The binder covers a broad, largely helical surface of a bacterial PIN domain-containing protein. One target helix presents a run of acidic side chains followed by arginines, and the neighbouring helices and loops mix exposed hydrophobic residues with further charges.

The target sequence is: MKKTPRIPVVFFNASVILAGLSSAKGGSAKLLNFVRENRIKGIISDIILDEVERRAEKIGKTEEFAQKETLKIFKFILSPPSLEAVEKFSNIVSDQGDQHVLASAREAKSNYLVSLDKKHILSLKNKIRKFKICSPKELIEFLAEKAPLINP

The binder is an 89-residue, three-helix minibinder, starting from: NEEDDPFGRKKEQKLAEKIEHMVSADETEEEFLAKQEKRFYRRAAKRKRMVEETGDERYAMKVSPEELQEFLAHQRFAYRVQMKALKAQ

A model of the two together, with the target as the first chain:
């Protein structure tokens, strides 16, 4: 019986995708390449995809460009989480605008949630145990510590 | 200096702060949601085309009145959170 590959499962916040599409240099771009290369399993939701599209102008790109590039990278795209699932995070997050990210990351059974959002997502590192919330730099460093398991 | 910021961390954080502000003060909730409904169907059409072109069913998007309703509910919450933040500034 063949064992399942041990590829980390990573749910991506829109900020990381946009940062990676904005510049080929940096931790976010490196993580997008890891998804392209199947070194991590990248997961997003329909809500994240919409946020990437609507914010594309902030990085000097069209909505169509951002949508096309994101769909080229991400093959695992969840439907929006139920409002019931989102409500389970209401006691942890006072700003309900980001609860969908947590709910979708949980639904995906993610090992990691990667974000650049210091105010609403990274601030929750010590409040959530089901997955590890981290910045792109932190995730890259963690993956490097496990390099013998991921990059033979 | 890039040597002090090897992963572009400072630049990425400034970008993340910049892109957080998405909602125009001039746009009503109704106008915003109408646009979001159009975006929902536009994404559905694109993902259907991706399935047709690649043969990869992972691109498929579930489309139903229930899916649209849940999507729009998320967008309504997002709009209201953004408008509240805008008023607090």
């Amino acid at each position: 019986m063949k064992k399942t590959p041990r590829i980390p499962v990573v749910f991506f916040n829109a900020s990381v995708i946009l940062a990676g599409l904005s510049s080929a240099k940096g931790g976010s771009a490196k993580l997008l390449n890891f998804v392209r290369e199947n070194r991590i399993k990248g997961i997003i939701s329909d809500i994240i995809l919409d946020e990437v599209e609507r914010r594309a102008e902030k990085i000097g790109k069209t909505e169509e460009f951002a949508q096309k590039e994101t769909l080229k990278i991400f093959k695992f795209i969840l439907s929006p989480p139920s409002l019931e699932a989102v409500e389970k995070f209401s006691n942890i997050v006072s700003d309900q605008g980001d609860q969908h990210v947590l709910a979708s990351a949980r639904e995906a059974k993610s090992n990691y949630l990667v974000s650049l959002d210091k105010k609403h997502i990274l601030s929750l590192k010590n409040k959530i145990r089901k997955f590890k919330i981290c910045s792109p730099k932190e995730l890259i460093e963690f993956l490097a510590e496990k390099a013998p398991l991921i990059n033979p | 200096n890039e040597e002090d910021d090897p992963f572009g961390r400072k630049k990425e954080q400034k970008l993340a702060e910049k892109i957080e502000h998405m909602v125009s003060a001039d746009e009503t909730e109704e106008e915003f949601l109408a646009k979001q409904e159009k975006r929902f169907y536009r994404r559905a059409a694109k993902r259907k085309r991706m399935v047709e072109e690649t043969g990869d069913e992972r691109y498929a998007m579930k489309v139903s009145p229930e899916e649209l309703q849940e999507f729009l509910a998320h967008q309504r919450f997002a709009y209201r959170v953004q408008m509240k933040a805008l008023k607090a500034q």

Every structure and outcome here is computed rather than measured. Each mutant is built on the running best, initially the starting design, and compared with it. Mutations are always in the binder.

With R9Y, E20Q and R47S, the modelled complex seems far more loosely bound. Beforehand, binder R9 and E20 sit near like charges, target K137 and D117 respectively, while binder R47 forms a salt bridge with target D46. The mutant cannot be placed reliably on the target, so there are no new contacts to interpret.

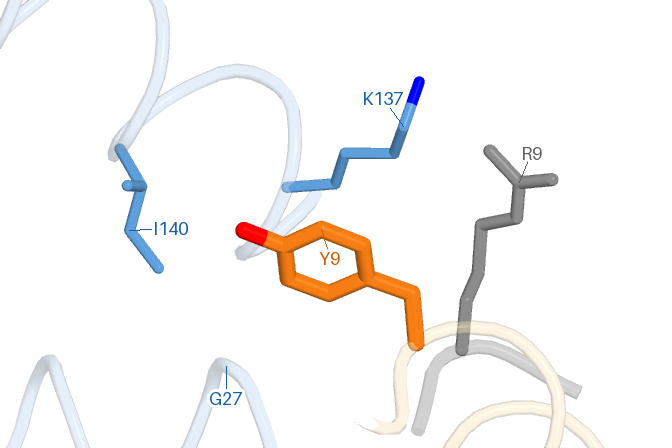
R9Y near target G27, K137 and I140, with the old side chain in gray, the new one in orange and target residues in blue. Only one of the repeated predictions is pictured each time, with dashes for its possible hydrogen bonds; the discussion ignores those that don't recur across predictions.

For Q75K, in helix 3, the prediction is that binding is down. The glutamine hydrogen-bonds to target R54. The lysine pairs with target D50 but brings a positive charge beside that arginine, and binder Q36 loses its hydrogen bonds to both residues. The repulsion and the disturbed network probably outweigh the new salt bridge.

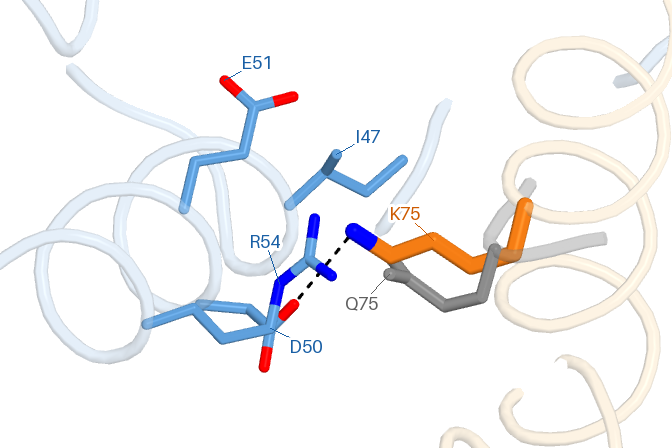
Q75K with target I47, D50, E51 and R54.

The expected effect of R9E is that binding gets stronger. The arginine in helix 1 lies against target K137, positive against positive. The glutamate instead hydrogen-bonds to target S135 and the backbone of K137, and rests on L116. The site appears to suit a hydrogen-bond acceptor that also relieves the repulsion. R9E is carried forward.

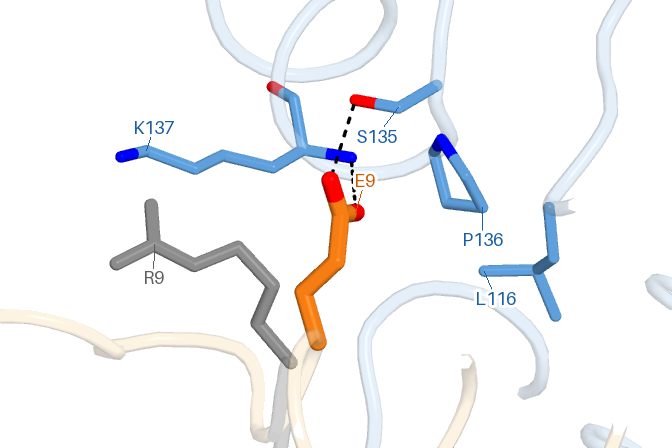
R9E with target L116, S135, P136 and K137.

When F32K, R47K and E70R are introduced, the predicted complex is much weaker. Binder K47 keeps the salt bridge to target D46 and the contact with L71, but no longer reaches I77. Binder position 32 loses a glancing contact with target R54, and position 70 leaves target S82. Any of these losses could contribute.

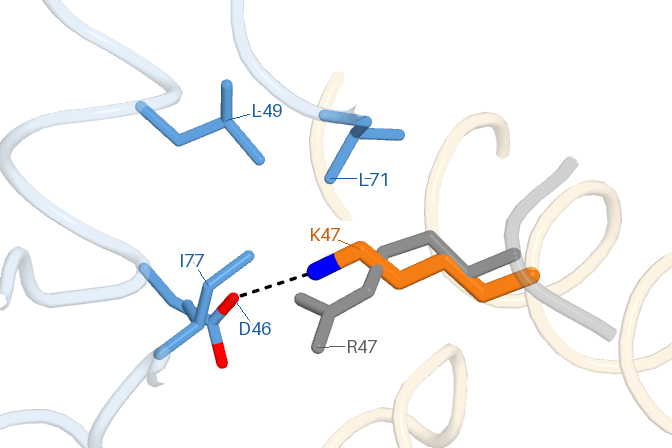
R47K with target D46, L49, L71 and I77.

The mutant carrying A16L, R58Y and F71I is predicted to bind far more weakly than the running best. Binder L16 and Y58 add contacts with target D117 and F76, respectively. In helix 3, however, the F71 ring lies across target I47 and D50, whereas isoleucine touches only target P80. Binder E9 also loses its bond to the target K137 backbone. Loss of the ring is one plausible cause, and crowding by the larger leucine another.

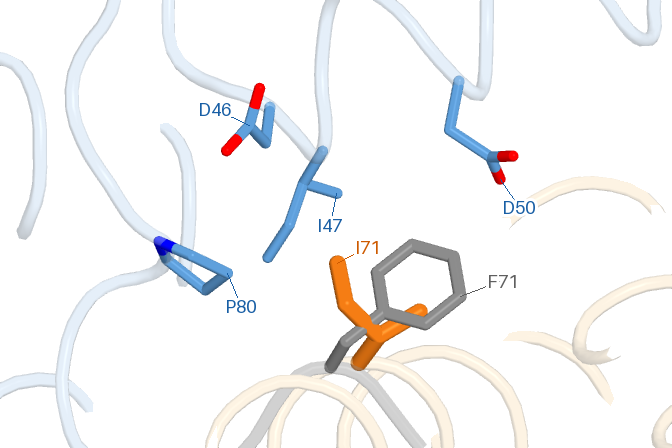
F71I with target D46, I47, D50 and P80.

With F32W, the computed complex seems more loosely bound. The phenylalanine in helix 2 only grazes target R54, the tryptophan makes no lasting contact, and binder Q36 loses its hydrogen bond to target D50. The bigger ring may fit poorly, though such small changes explain little.

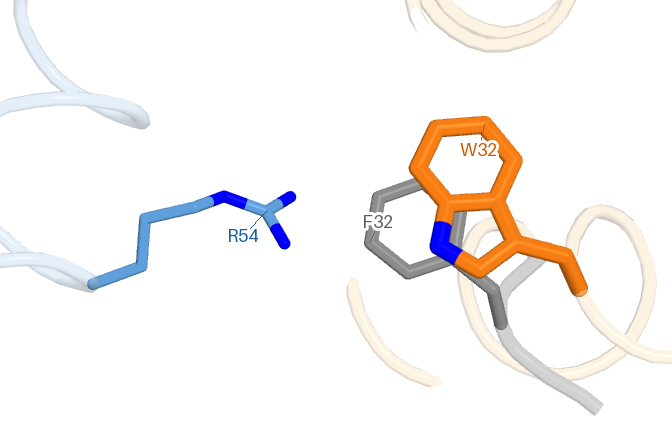
F32W beside target R54.

The call for R39W is that predicted binding is flat. This helix 2 arginine forms salt bridges with target D50, E53 and E63 but sits close to target R54. Tryptophan covers much the same patch and hydrogen-bonds to target D50, while binder K46 and R47 pick up target E63 and E53. The neighbours seem to compensate, and the running best keeps R39.

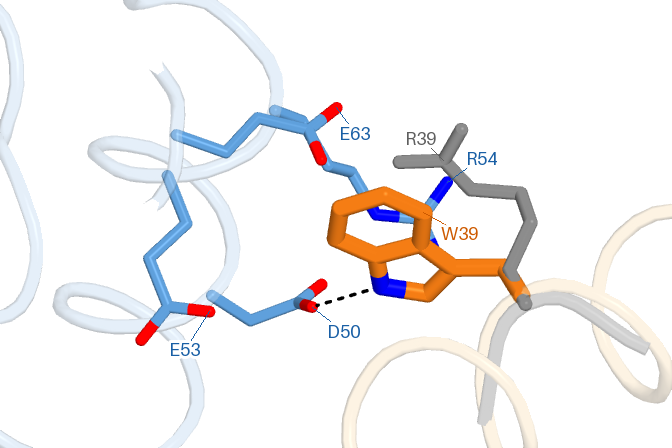
R39W with target D50, E53, R54 and E63, the old binder laid onto the new pose.

R43N is expected to make binding neither stronger nor weaker. One turn further along helix 2, salt bridges to target D50 and E53 give way to hydrogen bonds with target E53 and Q67. A shorter, neutral polar group apparently serves about as well, and the mutation is not kept.

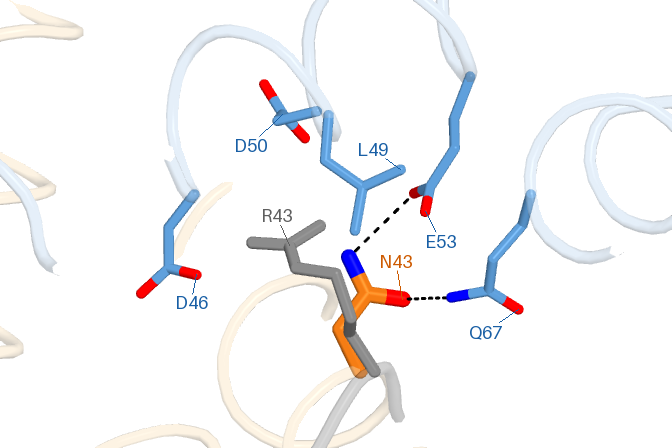
R43N with target D46, L49, D50, E53 and Q67.

When R58S, H74Y and V81K go in together, the modelled complex is about as tight as before. Binder S58 trades packing against target K75 for a hydrogen bond to its backbone. Binder Y74 keeps the histidine's hold on target I47 and P81 and spreads onto P80, L83, V86 and H100, while binder K81 pairs with target D98. The added contacts bring no net gain, and the running best stands.

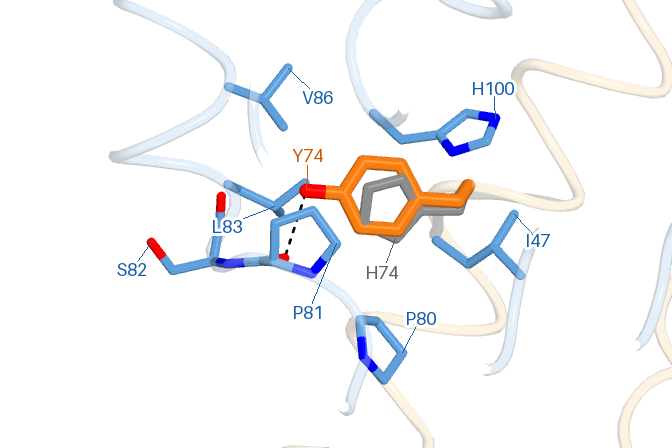
H74Y with target I47, P80, P81, S82, L83, V86 and H100.

The mutant with V81K alone is a stronger predicted binder than the running best. Valine, late in helix 3, merely brushes target D95, Q96 and G97. The longer lysine lies along target D95, G97 and H120 and forms a salt bridge with D98. Binder F77 also meets target Q96, and binder K84 pairs with target D95. Reach and positive charge seem to suit this acidic patch, which suggests that R58S, H74Y or both cancel the benefit in the previous mutant. V81K joins R9E.

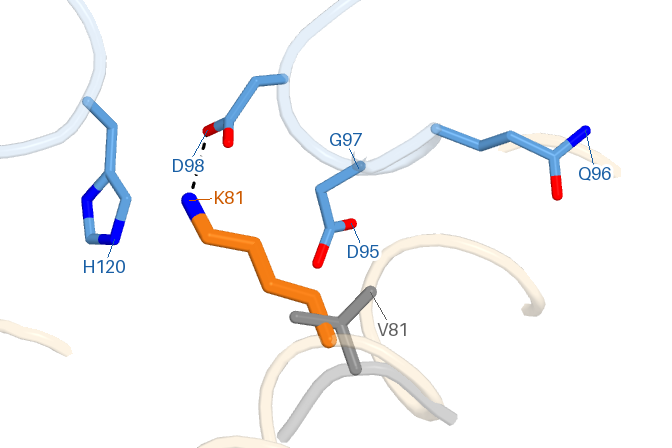
V81K with target D95, Q96, G97, D98 and H120.

With F7P, E20D and R47A, the predicted complex looks far looser. Binder F7, in the opening loop, nestles against target G27, K137 and I140 and shares a backbone hydrogen bond with the glycine. Proline, lacking both the aromatic ring and a backbone NH, only skims target G26 and G27. Binder A47 gives up target D46, L71 and I77. Either loss could outweigh the new salt bridge between binder D20 and target R55.

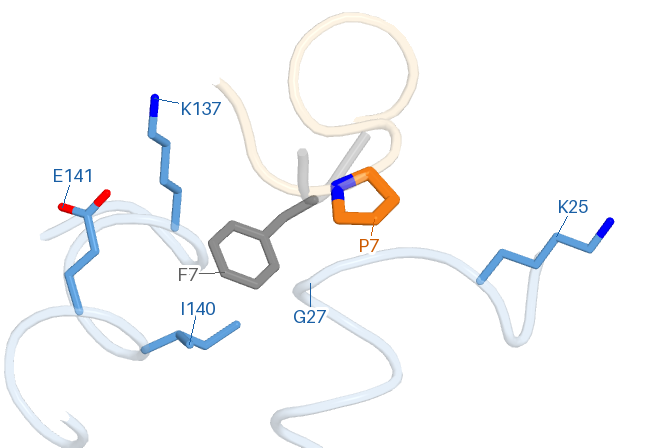
F7P with target K25, G27, K137, I140 and E141.

For K62A, E70Y and H74D, computed binding is sharply down. Binder H74 sits against target I47, P81 and H100 and hydrogen-bonds to the proline's backbone. Aspartate loses all of this and puts a negative charge near target E51, making it the likeliest culprit. It is not isolated, though: binder position 70 shifts from target S82 to L83 and V86, and position 62 loses a faint contact with target S79.

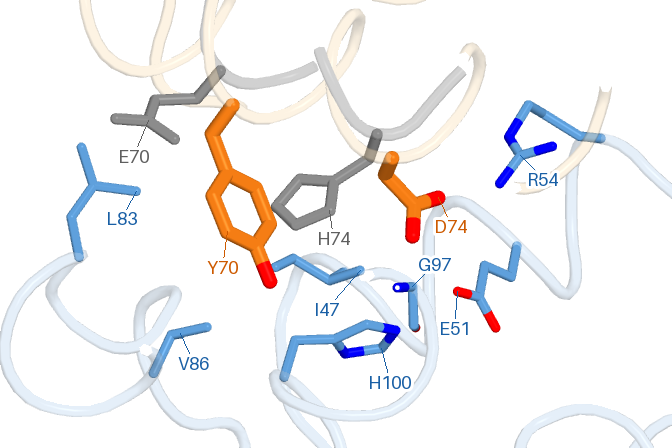
H74D and E70Y with target I47, E51, L83, V86 and H100, the old binder laid onto the new pose.

The expected effect of R58Q is that binding neither strengthens nor weakens. Both side chains lean on target K75 from the loop after helix 2, so the charge probably matters little. The running best retains R58.

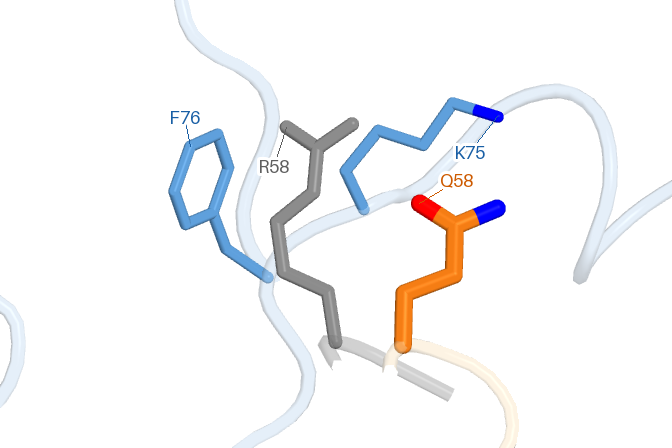
R58Q with target K75 and F76.

When M22D, K46A and A78E are introduced, the modelled complex is tighter. Binder M22, in the loop after helix 1, hardly reaches target R55, and binder A78 in helix 3 has no steady partner. Both new carboxylates form salt bridges with target R54 and R55. That pairing plausibly outweighs the closeness of binder E78 to target E51 and the reduced contact of binder A46 with target Q67, although no single mutation can be credited. All three are carried forward.

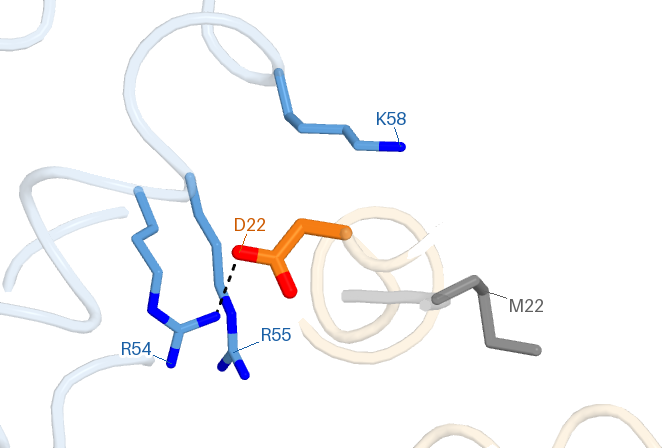
M22D with target R54, R55 and K58.

The E20Q mutant is essentially no different from the running best in predicted binding. Glutamine removes a like charge near target D117 and keeps the backbone hydrogen bond with target R55, so the repulsion at this end of helix 1 seems to cost little. The binder keeps E20.

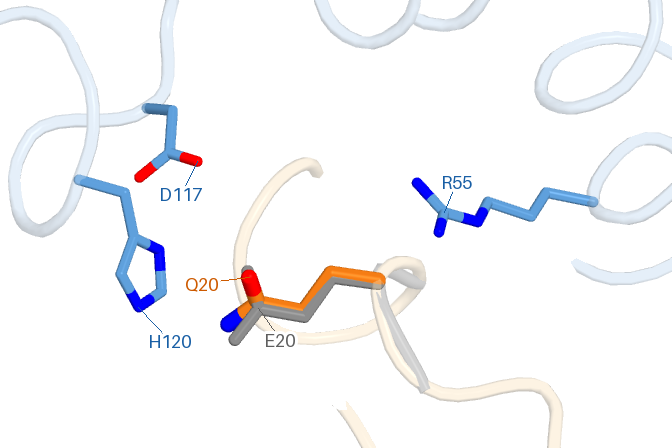
E20Q with target R55, D117 and H120.

With E20D, the computed complex seems just as tightly bound. The shorter acid is no longer close to target D117, and the bond with target R55 again persists, as one might expect of a backbone interaction. The running best is unchanged.

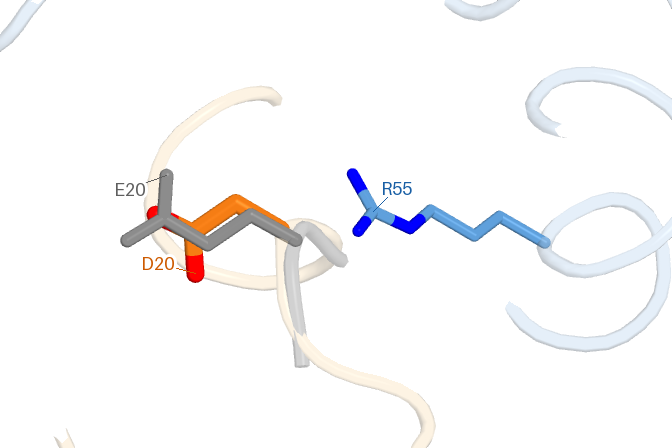
E20D beside target R55.

The prediction for F32I, R47L and K81R is that binding is down. Binder I32 loses the ring's contact with target R54. Binder L47 still touches target L71 but drops D46 and I77, although binder R43 takes over the salt bridge. Binder R81 stays on target D95 and G97 without pairing with D98, so positive charge alone does not secure that interaction. The individual costs cannot be separated.

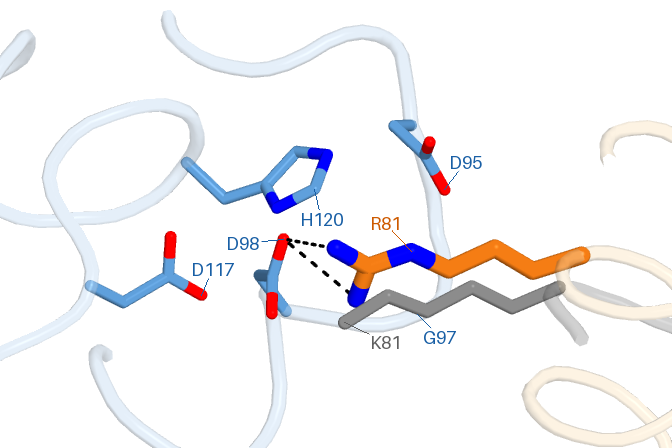
K81R with target D95, G97, D98, D117 and H120.

The best design in the series carries R9E, M22D, K46A, A78E and V81K, and is predicted to bind far better than the start, with a confidently modelled interface.

Its sequence is: NEEDDPFGEKKEQKLAEKIEHDVSADETEEEFLAKQEKRFYRRAAARKRMVEETGDERYAMKVSPEELQEFLAHQRFEYRKQMKALKAQ

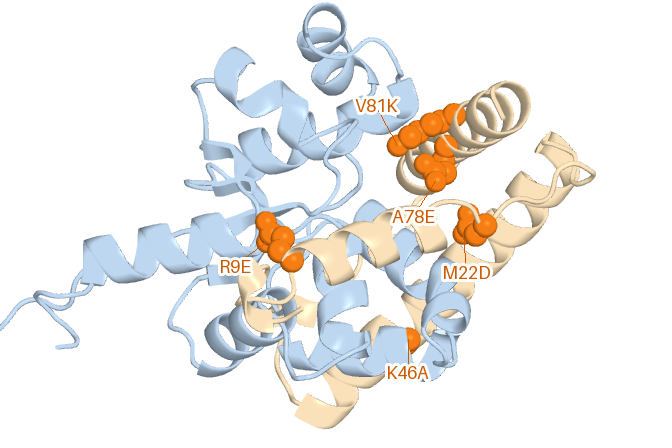
The whole final complex, with the target in pale blue, the binder in pale orange and side chains that differ from the start as orange spheres.

Against this target, the predictions favor matching charge patch by patch. The clearest cases are glutamate at binder position 9, accepting hydrogen bonds at target S135 and K137, and lysine at binder position 81, reaching target D98. Acids at binder positions 22 and 78, facing target R54 and R55, are favored as a set with K46A.

They also favor keeping binder F7 against target G27 and I140, binder R47 spanning target D46, L71 and I77, and the rings of binder F71 and H74 around target I47, D50, P80 and P81, although that evidence comes from combined mutations. Binder positions 20, 39, 43 and 58 tolerate the single substitutions tried. What the predictions discourage is lysine at binder position 75 beside target R54, tryptophan in place of binder F32, and probably an acid at binder position 74 beside target E51.